# Antibody design against a mycobacterial deazaflavin-dependent oxidoreductase

This site asked an antibody to cover aromatic and aliphatic side chains, pair with exposed backbone, and accommodate both acidic and basic residues around them. The target was a deazaflavin-dependent oxidoreductase, a nitroreductase family protein from Mycobacteroides, and the binder was an antibody Fv. None of these antibodies was made or assayed, and all structures and binding effects are predictions.

Target sequence: MTKRIMLLTHTGRASGRPRHAALEVVEHGDDGSIVAASGFGRAADWYKNVRKTPEVTIQVGSRAHRARASELSTEEGGDLMAHYAMRRPRSAKQLSRLMGFEVDGSADDFREVGRAIPFVRFTPTP

Starting design: VH: EVQLVQSGAEVKKPGSSVKVSCKASGGSINDYPISWVRQAPGQGLEWMGGIVPFYLITNYAQKFQGRVTITADESTSTAYMELSSLRSEDTAVYYCARGGLDVPTSIESWGQGTLVTVSS VL: NFMLTQPHSVSESPGKTVTISCTRSSGKISRYYVYWYQQRPGSAPTTVIYRNNERPSGVPDRFSGSIDSSSNSASLTISGLKTEDEADYYCQSSDPREGDIVFGGGTKLTVL

Predicted complex (target, then binder):
């Protein structure tokens, strides 16, 4: 598997208990932030949970960090996906299909799909 | 060919819970979405929710949110669906289904179904 | 959310061709995969078409699926109709933004 996976620890919105999810990493920011997404869209439990409690723990590789989740805007999601597809077109197509979208492979189509994907940025906190 | 084998029929009282199992033989469930779909007598198919075990992600249809829990045990290749606070309108055949590797909202293979009867 | 609308019933004679429609109420039908399931009375559903037009192993090539973007619909076509094809047929698609799987209401196919 060539995918980059982030392990997310998030807080159950009803139970208050820690829960885990594996998210696909799409981007590493210069500030140490990570942009990630996973299937089931905005209805996914991890997505709803981080919207209520954005203070989370993330792990890529061996070390965990505290972080804060924030949603990307529709335009940010579109731009990110178009850029990702330019660098890694096979990975972008695979991510699109994981999210439930068929794409024609053009940059414009990847941008349109990216507008629909609920990307989340995870920014490390002290 | 993957076979999905479900646990047997159950008769339950209102207010109780039921947990149905779904074992995959001849294949794995780890990288595949597992959905649960029910069908009340004489009615159509109704999606309840799903899990993708590799990603540890779940999604439940809004109608069942709070009453349904879907889990998977990779070591036994078995998925489970538990429905709580049972009512007579929950009488249905409950199906597990495995989707395609690339599409978590797909259904490609079906279990044989489990009849759950809720009666006083 | 969206709906998938199917005719309640269709009928046709053995050896003929029948087409069952599945119209999506919102979002482009061509953007999201469509699946078709056959269910005989008392039996579990079986998948006859996945990903718009692909057949699982063991499904005869007289079953085919198609997409019509102009009417925003999918179709299941069964040629060379046999009495064993008499069943309920369901289409299914999704809204990946909401993560939902949606079934059509089902179509009862009668072979006369």
């Amino acid at each position: 598997m060539t995918k980059r996976i982030m392990l997310l620890t998030h807080t159950g919105r009803a139970s208050g208990r820690p829960r885990h999810a594996a998210l696909e990493v799409v981007e590493h920011g210069d500030d140490g932030s990570i942009v990630a997404a996973s299937g089931f869209g905005r209805a996914a439990d991890w997505y709803k949970n981080v919207r209520k409690t954005p203070e989370v723990t993330i792990q890529v590789g061996s070390r965990a960090h505290r972080a804060r989740a924030s949603e990307l805007s529709t335009e940010e999601g579109g731009d990110l996906m178009a850029h990702y597809a330019m660098r890694r077109p096979r990975s972008a197509k695979q991510l699109s299909r994981l999210m439930g979208f068929e794409v024609d492979g053009s940059a414009d189509d990847f941008r349109e799909v990216g507008r629909a994907i609920p990307f989340v940025r995870f920014t490390p906190t002290p | 060919e993957v076979q999905l084998v479900q646990s047997g029929a159950e008769v339950k009282k209102p207010g109780s819970s039921v947990k149905v199992s779904c074992k995959a033989s001849g294949g794995s469930i780890n990288d595949y979405p597992i959905s649960w779909v029910r069908q009340a007598p004489g009615q159509g198919l109704e999606w309840m929710g799903g899990i993708v075990p590799f990603y540890l992600i779940t999604n439940y249809a809004q109608k069942f949110q709070g009453r349904v829990t879907i889990t998977a045990d990779e070591s036994t290749s078995t998925a489970y669906m538990e429905l709580s606070s049972l009512r007579s309108e929950d009488t249905a055949v409950y199906y597990c289904a495995r989707g395609g590797l690339d599409v978590p909202t797909s259904i490609e293979s079906w279990g044989q179904g489990t009849l759950v009867t809720v009666s006083s | 959310n969206f709906m998938l609308t199917q005719p309640h019933s269709v009928s046709e004679s053995p050896g003929k061709t029948v087409t069952i429609s599945c119209t999506r109420s919102s979002g482009k039908i061509s953007r999201y995969y469509v699946y078709w399931y056959q269910q005989r009375p008392g039996s579990a559903p079986t998948t006859v078409i996945y990903r718009n037009n692909e057949r699982p192993s063991g499904v005869p090539d007289r079953f085919s699926g198609s997409i019509d973007s102009s009417s925003n619909s999918a179709s299941l076509t069964i040629s060379g109709l046999k009495t064993e094809d008499e069943a309920d047929y369901y289409c299914q698609s999704s809204d990946p933004r909401e993560g939902d799987i949606v079934f059509g209401g089902g179509t009862k196919l009668t072979v006369l």

Numbering is sequential along each chain and follows no antibody scheme. In the starting model, CDR-H2 lay against target Phe40 and made backbone hydrogen bonds with target Ala22 and Asp45, while CDR-H3 reached target Phe40 and Leu98. CDR-L1 met target Phe101, Glu102 and Asp109, and CDR-L3 contacted target Arg42 and the stretch from Met99 to Phe101.

## CDR-L1 and the acidic edge

The first design changed heavy valine 103 to isoleucine, light lysine 28 to arginine and light aspartate 100 to tyrosine. It ranked higher than the start and became the running best. Light Lys28 had made no steady target contact, whereas Arg28 formed a salt bridge with target Glu112, plausibly helped by its longer reach and broad charged group. Heavy Ile103 only grazed target Arg97, as valine had, and neither residue at light 100 held a lasting contact. Light Pro96 lost its packing against target Met99. The salt bridge was the most visible explanation, although its effect was not isolated.

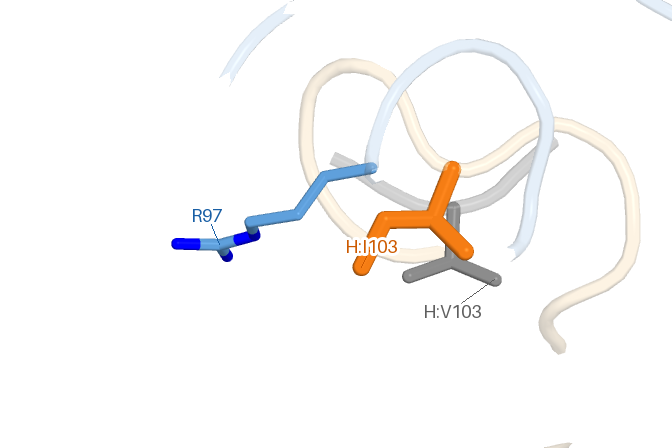
Heavy valine 103 to isoleucine beside target Arg97, with the old side chain gray, the new one orange and the target blue. Throughout, dashed lines are the polar contacts of just the one model drawn; the description keeps to bonds found in a majority of the models.

## CDR-H2 and the loop around target Phe40

The next design combined heavy glycine 50 to alanine, heavy leucine 56 to isoleucine and heavy asparagine 59 to aspartate. It ranked far lower than the running best and was dropped. No reliable complex could be modelled, so only the old contacts offered clues. Heavy Gly50 had brushed target Phe40, and heavy Leu56 had rested on target His20. Heavy Asn59 had packed against target Phe40 and Ala43 and hydrogen-bonded to the Phe40 backbone. Aspartate lacks the amide's hydrogen-bond donor and brings a charge, which may have suited this nonpolar spot poorly.

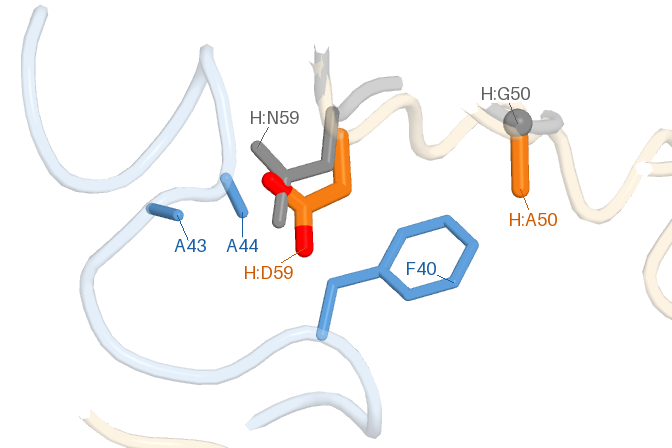
Heavy asparagine 59 to aspartate and glycine 50 to alanine, with target Phe40, Ala43 and Ala44.

Heavy glycine 50 to arginine was then tried with heavy asparagine 59 to aspartate and light arginine 28 to lysine. The predicted effect was strongly negative, and the running best stood. Again the antibody could not be placed with confidence. Arginine at heavy 50 added bulk and charge near target Phe40, and the light-chain reversion removed the arginine that had paired with target Glu112. Heavy Asp59 was a suspect shared with the previous design, but both had also altered heavy Gly50.

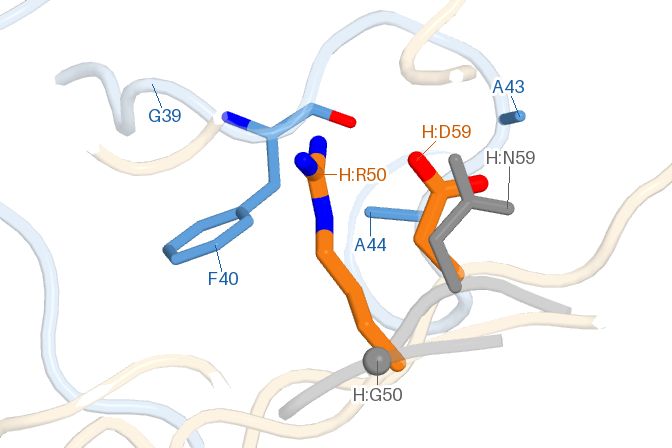
Heavy asparagine 59 to aspartate and glycine 50 to arginine, with target Gly39, Phe40, Ala43 and Ala44.

Another design changed heavy glycine 50 to proline, heavy aspartate 102 to arginine and light proline 96 to valine. It ranked about level with the running best and was not kept. Heavy Pro50 packed against target Phe40, showing that this position could hold more than glycine. Heavy Arg102 gave up a salt bridge with target Lys3 and a backbone hydrogen bond with target Leu98, instead leaning on Leu98 with its positive charge near the lysine. Light Val96 kept contact with target Phe101 and exchanged Gly100 for Met99. Elsewhere the light chain gained contacts while CDR-H2 lost some, so gains and losses may have cancelled.

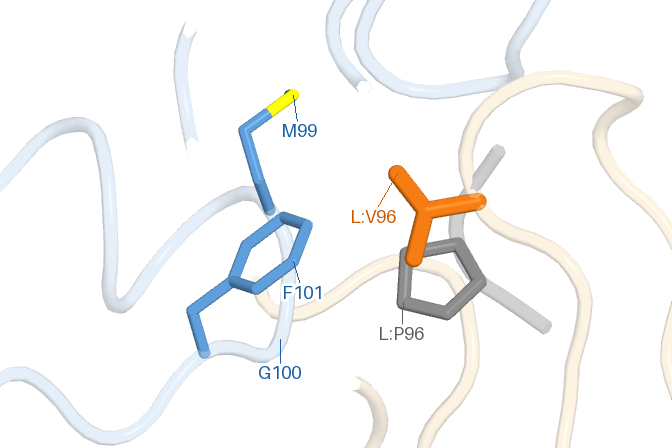
Light proline 96 to valine beside target Met99, Gly100 and Phe101.

Heavy phenylalanine 54 to alanine, heavy isoleucine 57 to glycine and light glycine 99 to tyrosine came next. Together they were predicted to diminish binding greatly and were discarded. Heavy Phe54 had covered target Ile5, and heavy Ile57 had lain against target Ser38, Gly39, Phe40 and Trp46. Light Gly99 had just reached target Phe40 and Gly41. The design gave no trustworthy pose, perhaps because CDR-H2 lost hydrophobic surface, because the tyrosine lacked room, or both.

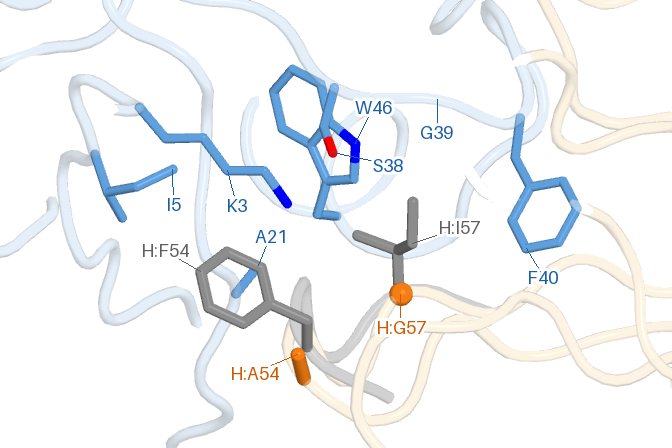
Heavy isoleucine 57 to glycine and phenylalanine 54 to alanine, laid onto the earlier design's pose near target Ile5, Ser38, Gly39, Phe40 and Trp46.

## The surface from target Phe40 to Leu98 and Phe101

The following design changed heavy aspartate 31 to glutamine, heavy proline 104 to tyrosine and light arginine 31 to histidine. Predicted binding was essentially unchanged, and the running best stayed. Heavy 31 had no steady contact in either form. Heavy Tyr104 kept proline's contacts with target Phe40 and Leu98, added Gly39 and Met99, and made a backbone hydrogen bond with Leu98. Light His31 retained a backbone bond with target Glu102, but replaced the salt bridges to target Asp109 and Glu112 with a hydrogen bond and packing, respectively. A better fit in CDR-H3 may have been offset by lost charge pairing in CDR-L1.

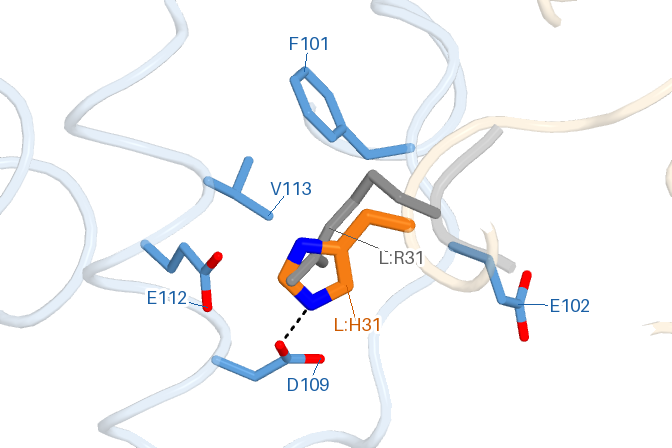
Light arginine 31 to histidine, with target Phe101, Glu102, Asp109, Glu112 and Val113.

Heavy tyrosine 55 to phenylalanine was combined with heavy isoleucine 103 to valine and light glycine 99 to lysine. This design ranked far worse and was set aside. Its binding mode was unresolved. Heavy Tyr55 had packed against target Ala22 and Leu98 and bonded to Ala22 through its backbone, all of which phenylalanine could in principle do. Heavy Ile103 had only skimmed target Arg97. The most drastic substitution, and so a plausible cause, was the long, charged lysine at light 99 beside target Phe40 and Gly41.

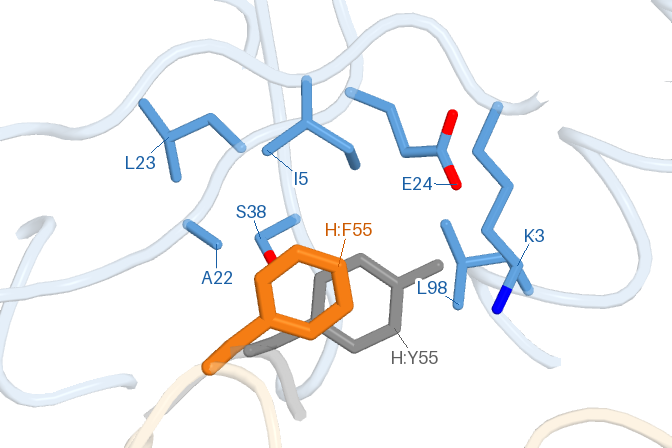
Heavy tyrosine 55 to phenylalanine, laid onto the earlier design's pose near target Lys3, Ala22, Glu24 and Leu98.

Next came heavy proline 104 to leucine, light tyrosine 32 to valine and light glycine 99 to methionine. Predicted binding was much weaker, and the running best was retained. No dependable complex emerged. Heavy Pro104 had contacted target Phe40 and Leu98, and light Tyr32 had lain against target Phe101, which the smaller valine might cover poorly. Aromatic, charged and flexible nonpolar replacements for light Gly99 had now all accompanied a lost pose, suggesting little room there, although none was tried alone.

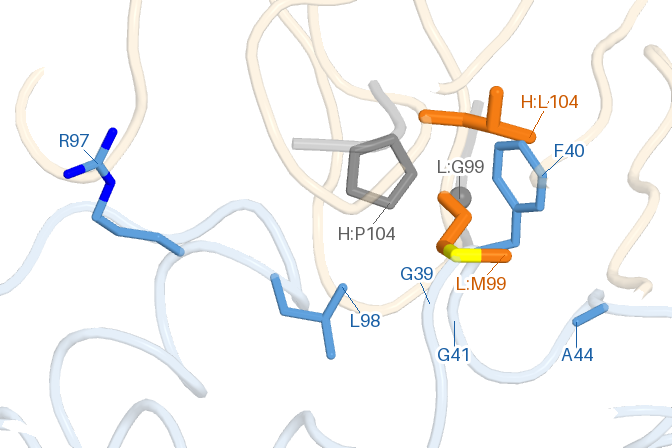
Heavy proline 104 to leucine and light glycine 99 to methionine, laid onto the earlier design's pose near target Gly39, Phe40, Gly41 and Leu98.

A further design changed heavy tyrosine 55 to arginine, heavy isoleucine 57 to leucine and heavy proline 104 to leucine. It ranked far higher and became the running best. Heavy Arg55 kept the backbone bond with target Ala22 and traded tyrosine's packing for a salt bridge with target Glu24. Heavy Leu57 narrowed its contacts to target Phe40. Heavy Leu104 covered target Gly39 as well as Phe40 and Leu98, and gained a backbone hydrogen bond with Leu98, plausibly because it has the amide hydrogen that proline lacks. Light Tyr33 also gained packing against target Arg97, Gly100 and Phe101. The credit could not be divided, but the result suggested that heavy Leu104 alone had not caused the preceding loss.

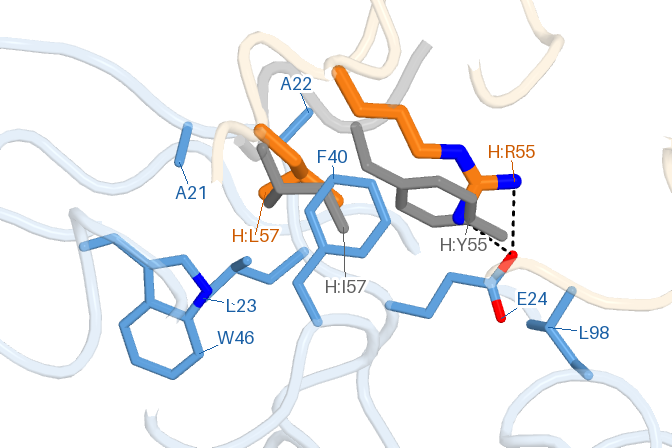
Heavy tyrosine 55 to arginine and isoleucine 57 to leucine, with target Ala22, Glu24, Phe40, Trp46 and Leu98.

On that background, heavy asparagine 59 to leucine, heavy leucine 104 to isoleucine and light serine 30 to glutamate were tried. The predicted effect was large and negative, so none was kept. Heavy Leu59 still met target Phe40 and Ala43 and added Ala44, but had no polar amide. Heavy Ile104, branched closer to the backbone, lost target Gly39. Light Glu30 touched target Glu102 as faintly as serine had, though now as one acid near another. Heavy framework contacts appeared, while packing against target Arg97 and Val113 was lost. These mixed shifts did not clearly explain so large a drop.

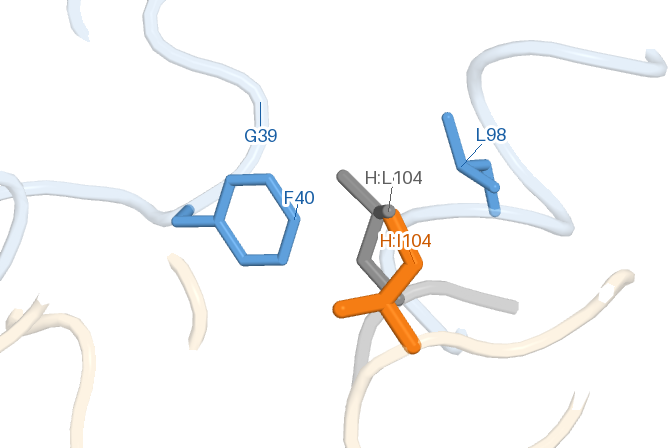
Heavy leucine 104 to isoleucine beside target Gly39, Phe40 and Leu98.

## CDR-H2 and CDR-L3 on either side of the patch

Heavy isoleucine 51 to phenylalanine, heavy leucine 57 to tryptophan and light proline 96 to valine formed the next design. It ranked far below the running best and was dropped. Its pose was too uncertain to interpret. Heavy Ile51 had grazed target Phe40 and heavy Leu57 had packed against it, while light Pro96 had covered target Met99, Gly100 and Phe101. Since light Val96 had appeared in a neutral design, crowding by the larger aromatics in CDR-H2 seemed the likelier cause.

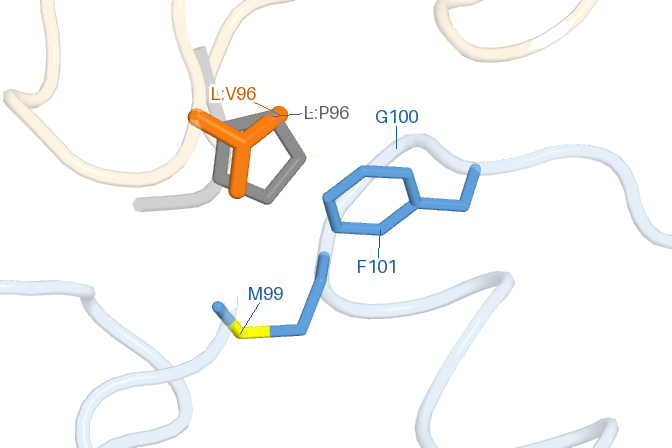
Light proline 96 to valine, with target Met99, Gly100 and Phe101.

Another design changed heavy threonine 58 to lysine, light glutamate 54 to aspartate and light proline 96 to serine. Predicted binding was weaker, leaving the running best in place. Heavy Lys58 kept the backbone bond with target Asp45 but lost threonine's additional hydrogen bond, and formed no salt bridge despite its charge. Light Asp54 lost a marginal contact with target Arg97. Light Ser96 still met target Phe101 but exchanged packing against Met99 and Gly100 for a hydrogen bond to the Met99 backbone. Losing either threonine's hydroxyl or proline's ring could have mattered.

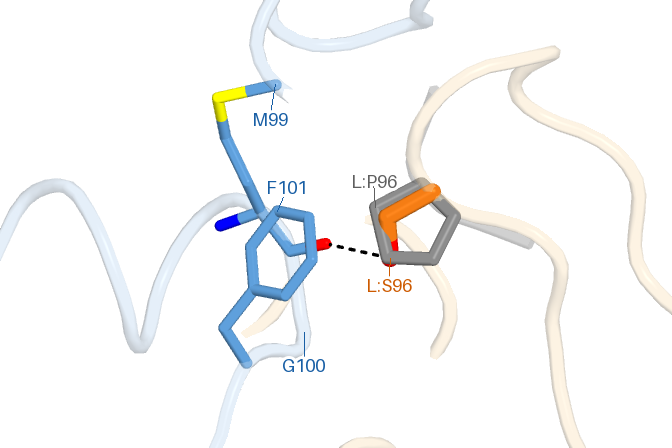
Light proline 96 to serine beside target Met99, Gly100 and Phe101.

## CDR-H3 and CDR-L3

Heavy threonine 105 to leucine was tried alone. It was predicted to boost binding and was carried into the running best. Threonine had only brushed target Met99 and Gly100, whereas leucine packed against target Phe40. Light Pro96 lost contact with target Met99, but the added nonpolar cover on the aromatic residue apparently outweighed that loss. Here the gain could be assigned to a single substitution.

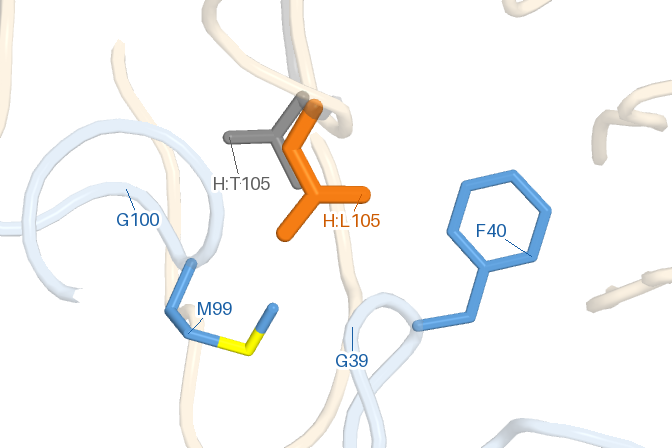
Heavy threonine 105 to leucine, with target Gly39, Phe40, Met99 and Gly100.

Heavy isoleucine 103 to leucine was then combined with light arginine 97 to serine and light glutamate 98 to tryptophan. The design ranked much worse and was not kept. Heavy 103 shifted its packing from target Arg97 to Leu98, and heavy Asp102 lost its backbone bond with that leucine. Light Ser97 kept the backbone bond with target Arg42 and hydrogen-bonded to the backbone of target Ala116, but lost arginine's packing against both. Light Trp98 leaned on target Arg42 and lacked glutamate's backbone bond with target Ala43. Any relief from removing a like charge near target Arg42 was probably outweighed by the lost packing and backbone pairing.

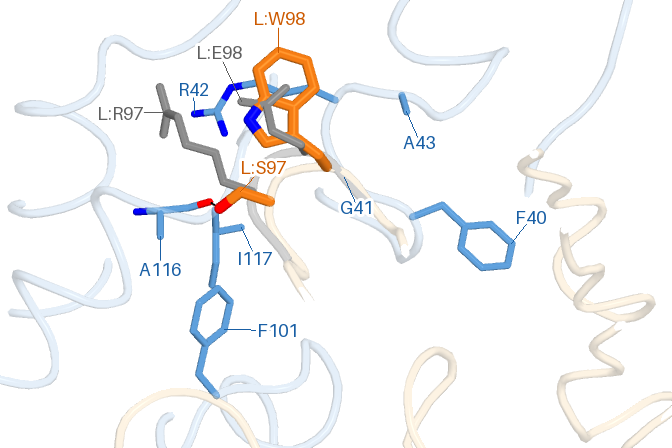
Light arginine 97 to serine and glutamate 98 to tryptophan, with target Arg42, Ala43 and Ala116.

Light serine 94 to glycine was also tried alone. Its predicted effect was about neutral, and serine was retained. A faint contact with target Gly100 disappeared, suggesting that it had contributed little.

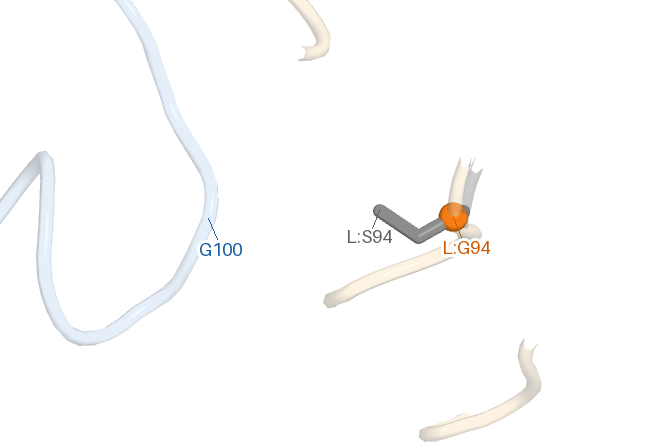
Light serine 94 to glycine beside target Gly100.

## The whole interface

The best design overall was the one that introduced heavy Leu105, and it ranked far higher than the start. It carried heavy Arg55, Leu57, Ile103, Leu104 and Leu105, with light Arg28 and Tyr100.

Final design: VH: EVQLVQSGAEVKKPGSSVKVSCKASGGSINDYPISWVRQAPGQGLEWMGGIVPFRLLTNYAQKFQGRVTITADESTSTAYMELSSLRSEDTAVYYCARGGLDILLSIESWGQGTLVTVSS VL: NFMLTQPHSVSESPGKTVTISCTRSSGRISRYYVYWYQQRPGSAPTTVIYRNNERPSGVPDRFSGSIDSSSNSASLTISGLKTEDEADYYCQSSDPREGYIVFGGGTKLTVL

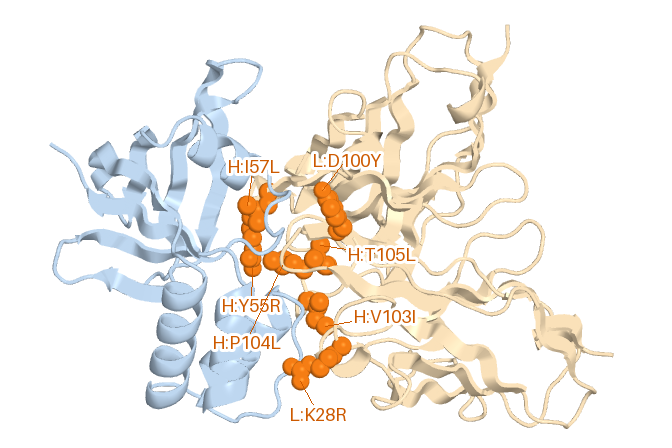
The final complex, with the target pale blue, the binder pale orange and the side chains that differ from the start as orange spheres.

The predictions favored aliphatic cover around target Phe40, supplied in the confidently modelled final interface by heavy Val52, Leu57, Leu104 and Leu105. Only the benefit of heavy Leu105 was isolated, so most of this advice rests on combined substitutions. Backbone hydrogen bonds framed the patch, joining heavy Arg55 to target Ala22, heavy Thr58 to target Asp45, heavy Asp102 and Leu104 to target Leu98, and light Arg97 and Glu98 to target Arg42 and Ala43. Small, neutral polar side chains were preferred at heavy Thr58 and Asn59, while the rings of light Tyr32, Tyr33 and Pro96 covered target Phe101.

At the edges, the predictions favored complementary charges: heavy Arg55 with target Glu24, light Arg28 with target Glu112, light Arg31 with target Asp109 and Glu112, and heavy Asp102 with target Arg97. They argued against enlarging light Gly99, putting aspartate or leucine at heavy 59, using glycine or tryptophan at heavy 57, and trading backbone pairing in CDR-H3 and CDR-L3 for new side-chain contacts.